Variants of a minibinder against a Tfx family DNA-binding protein

The target was a Tfx family DNA-binding protein from Euryarchaeota.

Target sequence: MKEGLLTDRQKEVLRYRRSGLTQQQIADIIRTSKANICTIEKSAMENIKRARETLDFFYSLDARHLCTIDKGSDLFEASKKIYNEAEKLGIKVRYDNIQLMNRIREEIPEKNKSRLVREKIEVYLKDDGDLYFE

Starting binder sequence: QNVVRLSPAERRALRRARDDDPALIRFYERVVRAVRADSRRRGGAGYLDPEEDLDAAFSEFMDLALQ

Backbone model:
């Protein structure tokens, strides 16, 4: 019985690919065409993408406003503020200090290398400890 | 352009310290000093103003810390 978005055939193909087999080698084992394996793999990857997007949406429903990082804030201070506010909610942020600063840096427009936040950022915390920035 | 050289033992120590704000700050300060010294050594009109030095130092700090 299928218990997710992937069929048994799709799972089998992905397992072989993870083991390092080429599509032609998989086709030989399963006794089908390479073209059919390519189609199965592409469909499997699309299903994985759609599942990820669905989970992202579902988790966004549980996101709550955590804090505001003001324009001109230092990334060290911004990360400390996020940790402190999450602690008040009893939720462990799923990033260490460096990962968190990198996540915030990636949200800065133009992705420059500045240690300062260029625009005000609204921070939302998910129940699983992941973060969402606006 | 890594102006800070780390031994394998120093890399391991820094990796552990990145969950410890005082150690991270001390490492960042060392990078800042190294970037400023390197900027002065390259001379001429190439001396960066304090903000450009800090931005360069932060970039190098993040590159080293994410390795």
């Amino acid at each position: 019985m299928k218990e997710g978005l992937l069929t048994d055939r799709q799972k089998e193909v992905l397992r072989y690919r993870r083991s390092g087999l080429t599509q032609q080698q998989i086709a030989d084992i399963i006794r089908t065409s390479k073209a059919n394996i390519c189609t199965i793999e592409k469909s499997a990857m699309e299903n994985i993408k759609r599942a990820r997007e669905t989970l992202d949406f579902f988790y966004s429903l549980d996101a709550r406003h955590l804090c505001t990082i003001d324009k001109g804030s230092d990334l060290f201070e911004a990360s400390k503020k996020i940790y402190n506010e999450a602690e008040k909610l009893g939720i462990k942020v799923r990033y260490d200090n460096i990962q968190l600063m990198n996540r915030i840096r990636e949200e800065i427009p133009e992705k420059n290398k500045s240690r300062l936040v260029r625009e005000k950022i609204e921070v939302y915390l998910k129940d699983d400890g992941d973060l969402y920035f606006e | 352009q890594n102006v800070v050289r780390l031994s394998p033992a120093e890399r391991r120590a820094l990796r552990r310290a990145r969950d410890d704000d005082p150690a991270l700050i001390r490492f960042y300060e060392r990078v800042v000093r190294a970037v400023r010294a390197d900027s002065r050594r390259r001379g001429g009109a190439g001396y960066l103003d304090p903000e450009e030095d800090l931005d360069a130092a932060f970039s190098e700090f993040m590159d080293l810390a994410l390795q």

All structures and binding effects described here were computed, and it would take experiments to confirm them.

Round 1. The swap S59->D, in the binder's third helix, sharply decreased predicted affinity. The serine had only grazed target K113, yet with aspartate there the binder could not be placed reliably on the target. So marginal a contact did not explain the loss. The starting sequence remained the working design.

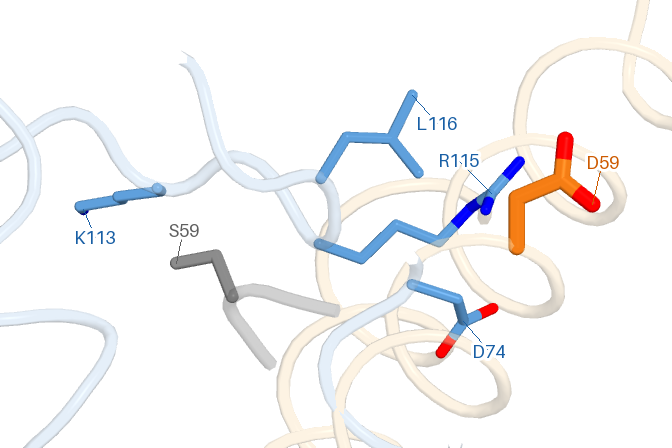
S59->D overlaid on the earlier pose, with the old side chain in gray, the new one in orange and target D74, K113, R115 and L116 in blue. Throughout, dashed lines are the polar contacts of just the one model drawn; the text goes by what most predictions agree on, which may be fewer bonds.

Round 2. With D21->L in the second helix, predicted affinity increased greatly. The aspartate had hydrogen-bonded to target N97, whereas leucine lay against F76, K80 and N97. A nonpolar side chain probably suited the aromatic ring and the lysine's hydrocarbon stem better than a carboxylate did. Hydrogen bonds involving the backbone also formed from binder R18 to target N97 and from binder L54 to target S114. This became the working design.

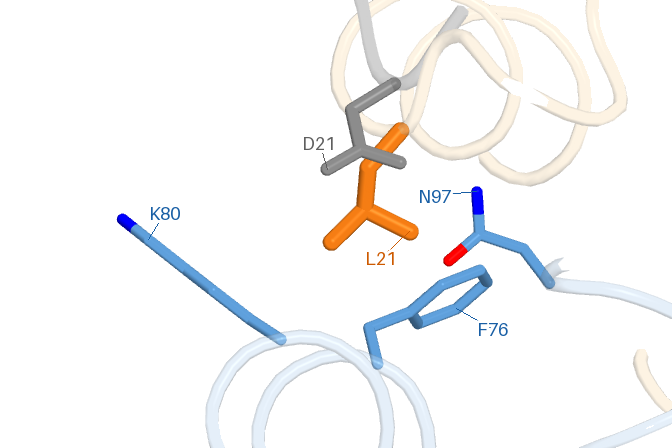
D21->L with target F76, K80 and N97.

Round 3. D19->G, in the loop between the first two helices, left predicted affinity about the same. The aspartate had only brushed target D96 and N97, and glycine stayed at the fringe of N97, so the side chain seemed to contribute little. The working design kept D19.

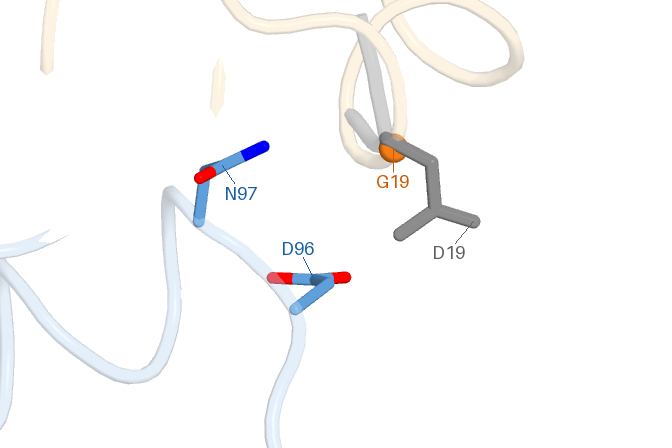
D19->G beside target D96 and N97.

Round 4. A large decrease in predicted affinity followed F58->N in the third helix. The ring had nestled among target L75, R105, S114 and R115, and the variant gave no trustworthy bound arrangement. A small polar amide presumably could not replace that broad packing surface, and F58 stayed.

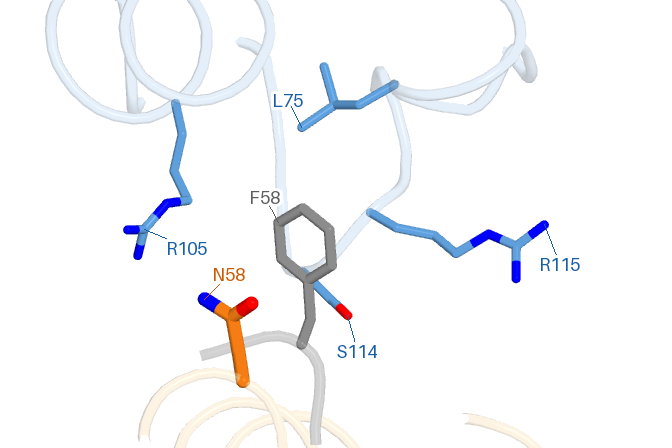
F58->N superimposed on the earlier pose, with target L75, R105, S114 and R115.

Round 5. F61->Q, a turn farther along the helix, decreased predicted affinity steeply. The phenylalanine had rested against target F76 and I98, and without it the binder's position became uncertain. Those hydrophobic partners probably had little to offer a polar amide. The swap was dropped.

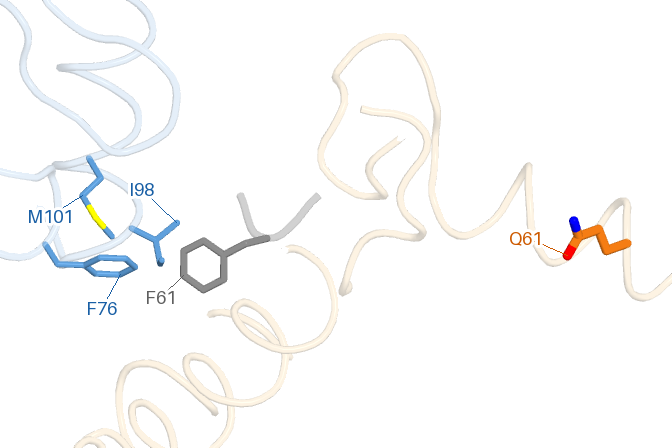
F61->Q laid over the earlier pose, near target F76, I98 and M101.

Round 6. S59->D was tried again, now alongside L21, and predicted affinity increased. Serine had held no consistent contact, but aspartate hydrogen-bonded to target S114. Target R115 gained a salt bridge with binder E51 and packed against binder L54 in place of Y28. Binder L54 and D55 lost their earlier hydrogen bonds to S114, while D55 gained one through the backbone. The contrast with round 1 suggested that the aspartate helped only once L21 had steadied the interface. The working design now carried D21->L/S59->D.

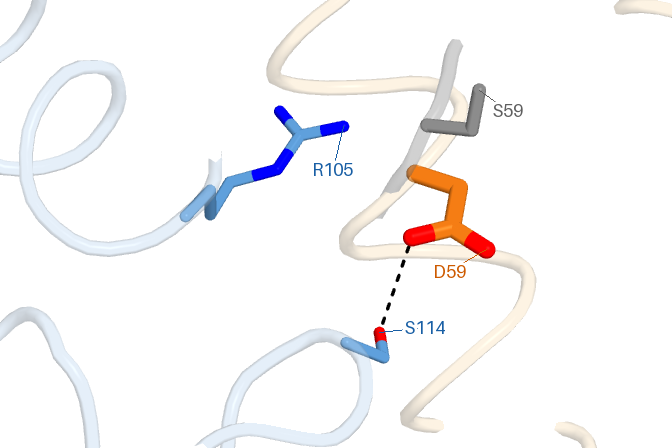
S59->D with target R105 and S114.

Round 7. Predicted affinity decreased with D59->T. Threonine gave up the hydrogen bond to target S114 and merely skimmed K113. The binder also lost the E51 and L54 contacts with target R115 and the backbone hydrogen bond from D55 to S114, suggesting that the aspartate supported this whole arrangement. D59 was retained.

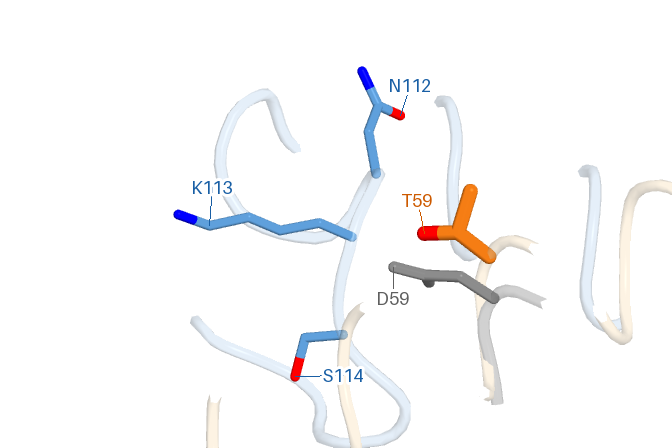
D59->T near target N112, K113 and S114.

Round 8. The third-helix swap M62->F decreased predicted affinity. Methionine had fitted against target I98, M101, N102 and R105, and the ring kept all but I98. Despite new contacts from binder D19 and Y28, binder L21 and L24 lost their packing against target N97, and the E51 salt bridge disappeared. The rigid ring may have shifted the binder's seating, and M62 stayed.

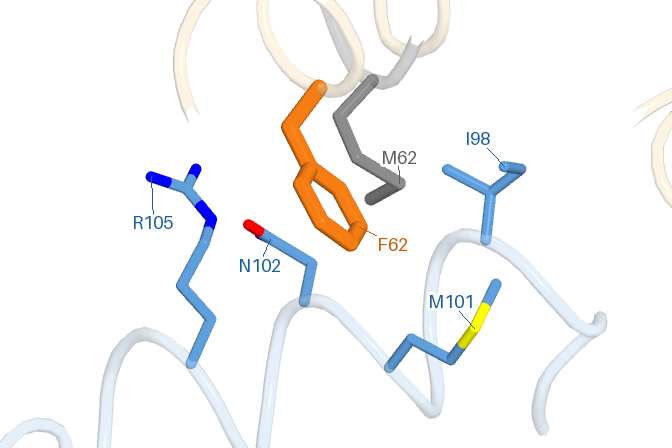
M62->F among target I98, M101, N102 and R105.

Round 9. In the first helix, R18->Y brought a decrease in predicted affinity. Tyrosine preserved the packing against target D96 and I98 and the backbone hydrogen bonds with N97, but could not form the salt bridge to D96. The missing charge was the likeliest cause, although binder M62 also lost touch with I98. The arginine was kept.

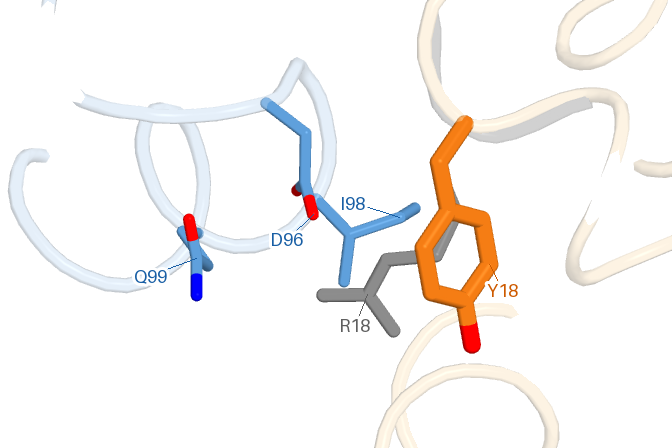
R18->Y beside target D96, I98 and Q99.

Round 10. When L54->A was made in the third helix, predicted affinity decreased. Leucine had leaned on target R115, while alanine made no lasting contact. Binder E51 and D55 lost their salt bridges to R115 too, so the leucine may have held that arginine in position. New contacts from binder D59 to target R105 and K113 did not compensate, and L54 remained.

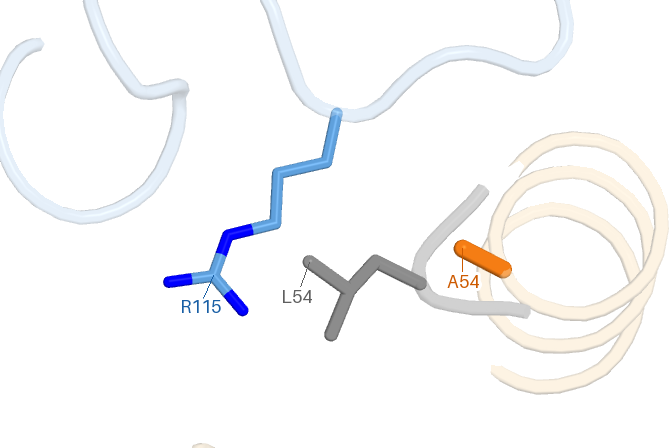
L54->A next to target R115.

Round 11. L66->E, near the end of the third helix, decreased predicted affinity. Packing against target I98 and N102 gave way to a hydrogen bond with N102, probably a poor exchange for covering the hydrophobic I98. Binder D55 and D59 also lost hydrogen bonds to target S114, with D59 turning to R105 and K113. The swap was set aside.

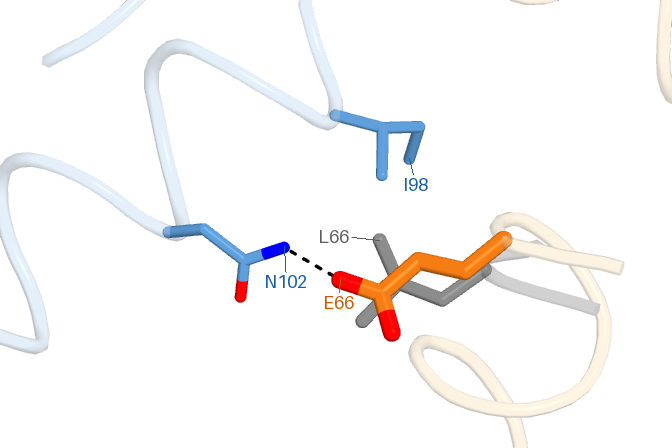
L66->E with target I98 and N102.

Round 12. With D55->I in the third helix, predicted affinity decreased sharply. The aspartate had packed against target S114, shared a backbone hydrogen bond with it and formed a salt bridge to R115. The variant yielded no dependable complex, plausibly because a branched hydrocarbon was ill suited to this polar, positively charged loop. D55 was kept.

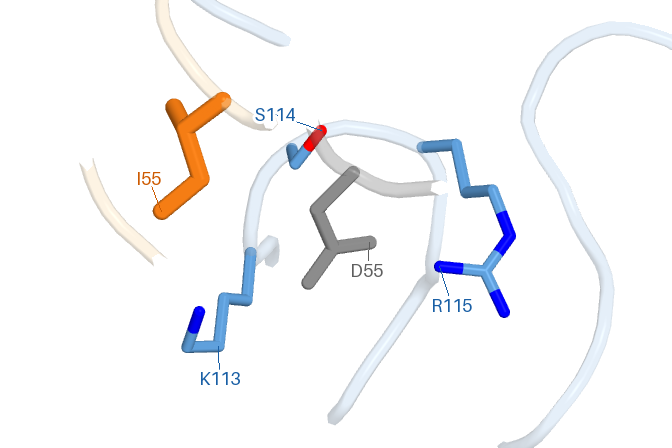
D55->I overlaid on the earlier pose, by target K113, S114 and R115.

Round 13. M62->W produced a large decrease in predicted affinity. Where methionine had lain among target I98, M101, N102 and R105, tryptophan left the binder without a well-defined placement. Taken with the phenylalanine result, this suggested a site with little room for bulky, rigid rings. The working design was unchanged.

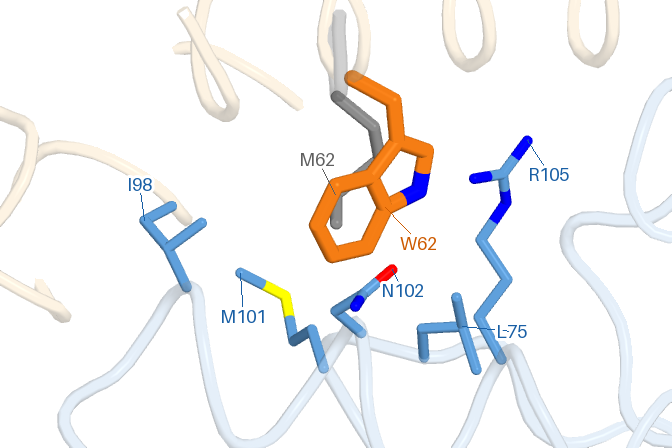
M62->W superimposed on the earlier pose, with target L75, I98, M101, N102 and R105.

Round 14. Predicted affinity decreased steeply with F61->Y. Tyrosine met target F76 and I98 just as phenylalanine had, and the only contact lost was between binder M62 and target I98, which hardly accounted for so large an effect. The cost of burying a hydroxyl in nonpolar surroundings was one possible reason. F61 stayed.

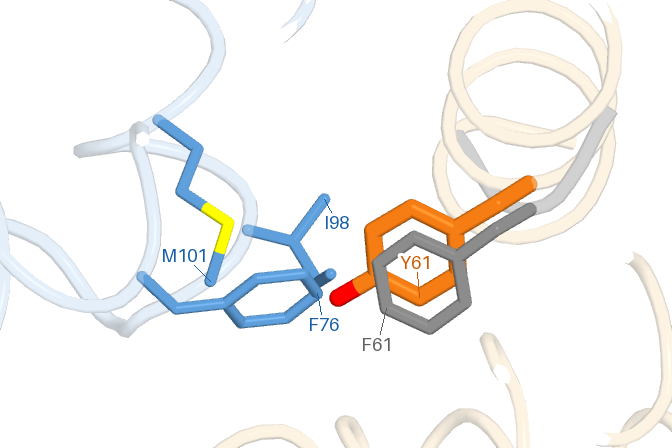
F61->Y near target F76, I98 and M101.

Round 15. The loop swap D19->N left predicted affinity essentially unchanged. Asparagine settled against target D96, which the aspartate had only brushed, but the closer contact brought no clear benefit. As with glycine, the position appeared tolerant, and the swap was not carried forward.

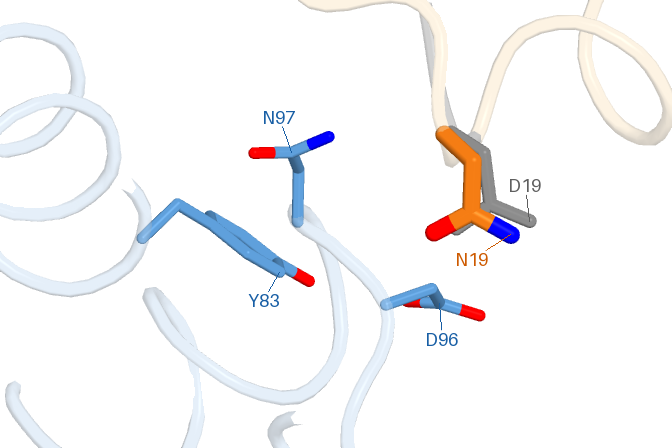
D19->N with target Y83, D96 and N97.

Round 16. A decrease in predicted affinity came with L66->R. Arginine gave up leucine's packing against target I98 and N102 and put a positive charge near target R105, where repulsion was likely. Binder D55 also lost its hold on target S114. Since both charges had now fared worse here, nonpolar packing seemed to be what mattered, and L66 was retained.

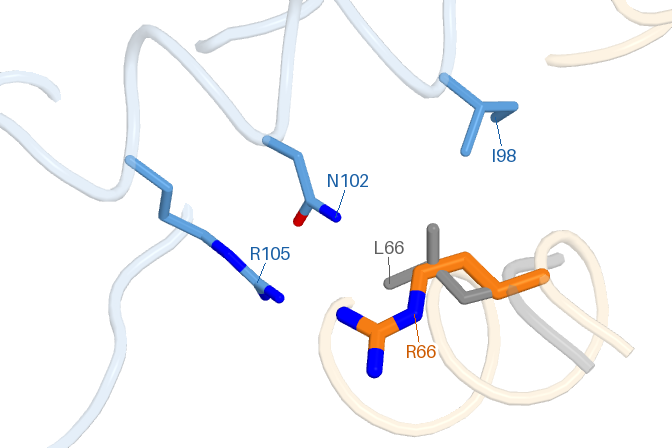
L66->R beside target I98, N102 and R105.

Round 17. After I25->F in the second helix, predicted affinity held roughly steady. Either side chain packed against target F76, so an aromatic ring apparently offered no advantage over isoleucine. A salt bridge appeared between binder D59 and target R105 without an overall gain. The working design kept I25.

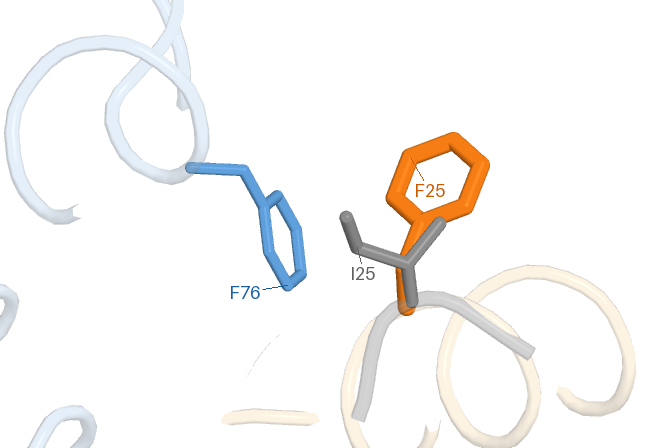
I25->F next to target F76.

Round 18. R18->N greatly decreased predicted affinity. Asparagine still touched target D96 and I98 and hydrogen-bonded to D96, N97 and I98, but the salt bridge to D96 was gone. Binder D55 and D59 also lost their hydrogen bonds to target S114. Losing length as well as charge may explain why it fared worse than tyrosine. R18 remained.

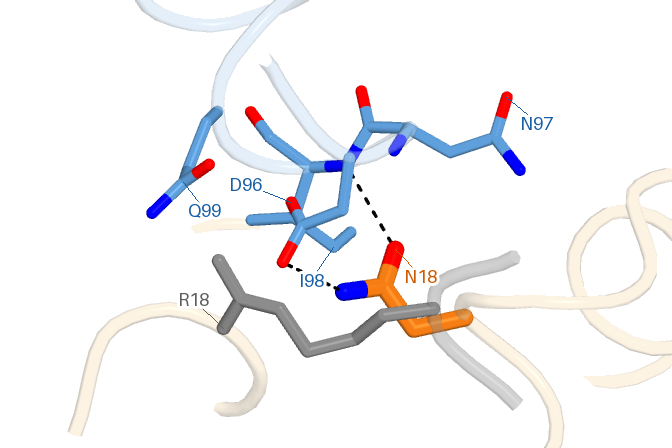
R18->N among target D96, N97, I98 and Q99.

Round 19. With M62->R, predicted affinity decreased sharply, and no convincing bound structure emerged. Arginine is flexible like methionine, but it would have brought a positive charge against the hydrophobic target I98 and M101 and close to R105, probably an unfavorable setting. The swap was rejected.

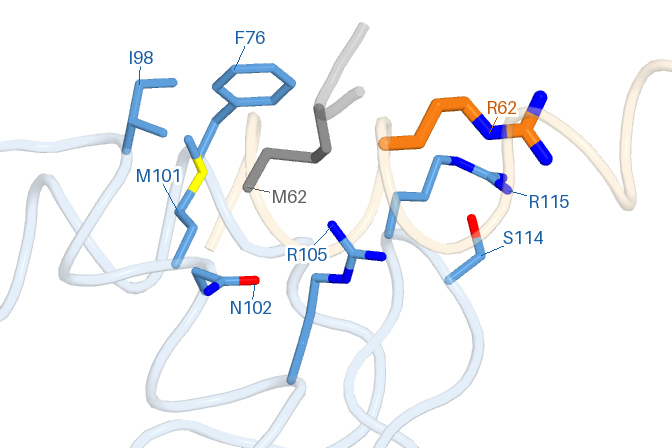
M62->R laid over the earlier pose, with target residues including I98, M101, N102 and R105.

The best design of the series was the working design from round 6, carrying D21->L/S59->D. Its predicted affinity was far higher than that of the start, and its interface was modelled with confidence.

Final binder sequence: QNVVRLSPAERRALRRARDDLPALIRFYERVVRAVRADSRRRGGAGYLDPEEDLDAAFDEFMDLALQ

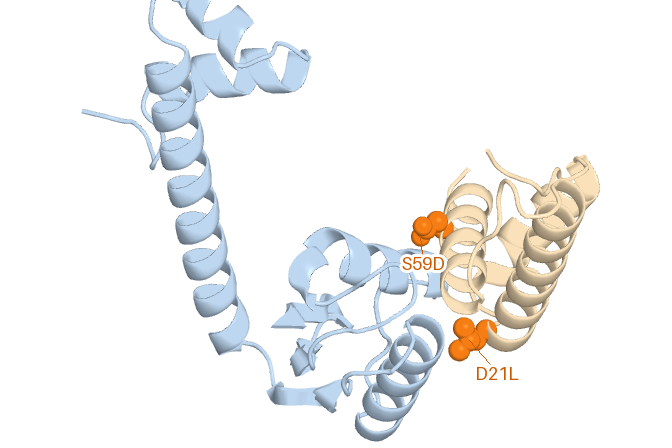
The whole final complex, with the target in pale blue, the binder in pale orange and the changed side chains, L21 and D59, as orange spheres.

The predictions favored a binder that covered target L75, F76, I98 and M101 with well-fitted nonpolar side chains. On the binder's third helix, that meant phenylalanine at 58 and 61, flexible and uncharged methionine at 62, and leucine at 66. On the second helix, leucine was much preferred to aspartate at 21, next to target K80 and N97, and either isoleucine or phenylalanine served at 25. Binder L24, Y28 and A65 completed this surface but were never varied.

Around that patch, the predictions favored complementary charge and hydrogen bonding. Binder R18 paired with target D96, while binder E51, D55 and D59 engaged the target loop at S114 and R115, with binder L54 packed against the arginine. D59 helped only with L21 present, and loop position 19 accepted both glycine and asparagine. The changes to avoid, by these estimates, were polar groups at 58 or 61 (even a tyrosine hydroxyl at 61), rings or a positive charge at 62, either charge at 66, shortening 54 to alanine, and removing the charge at 18, 55 or, alongside L21, 59.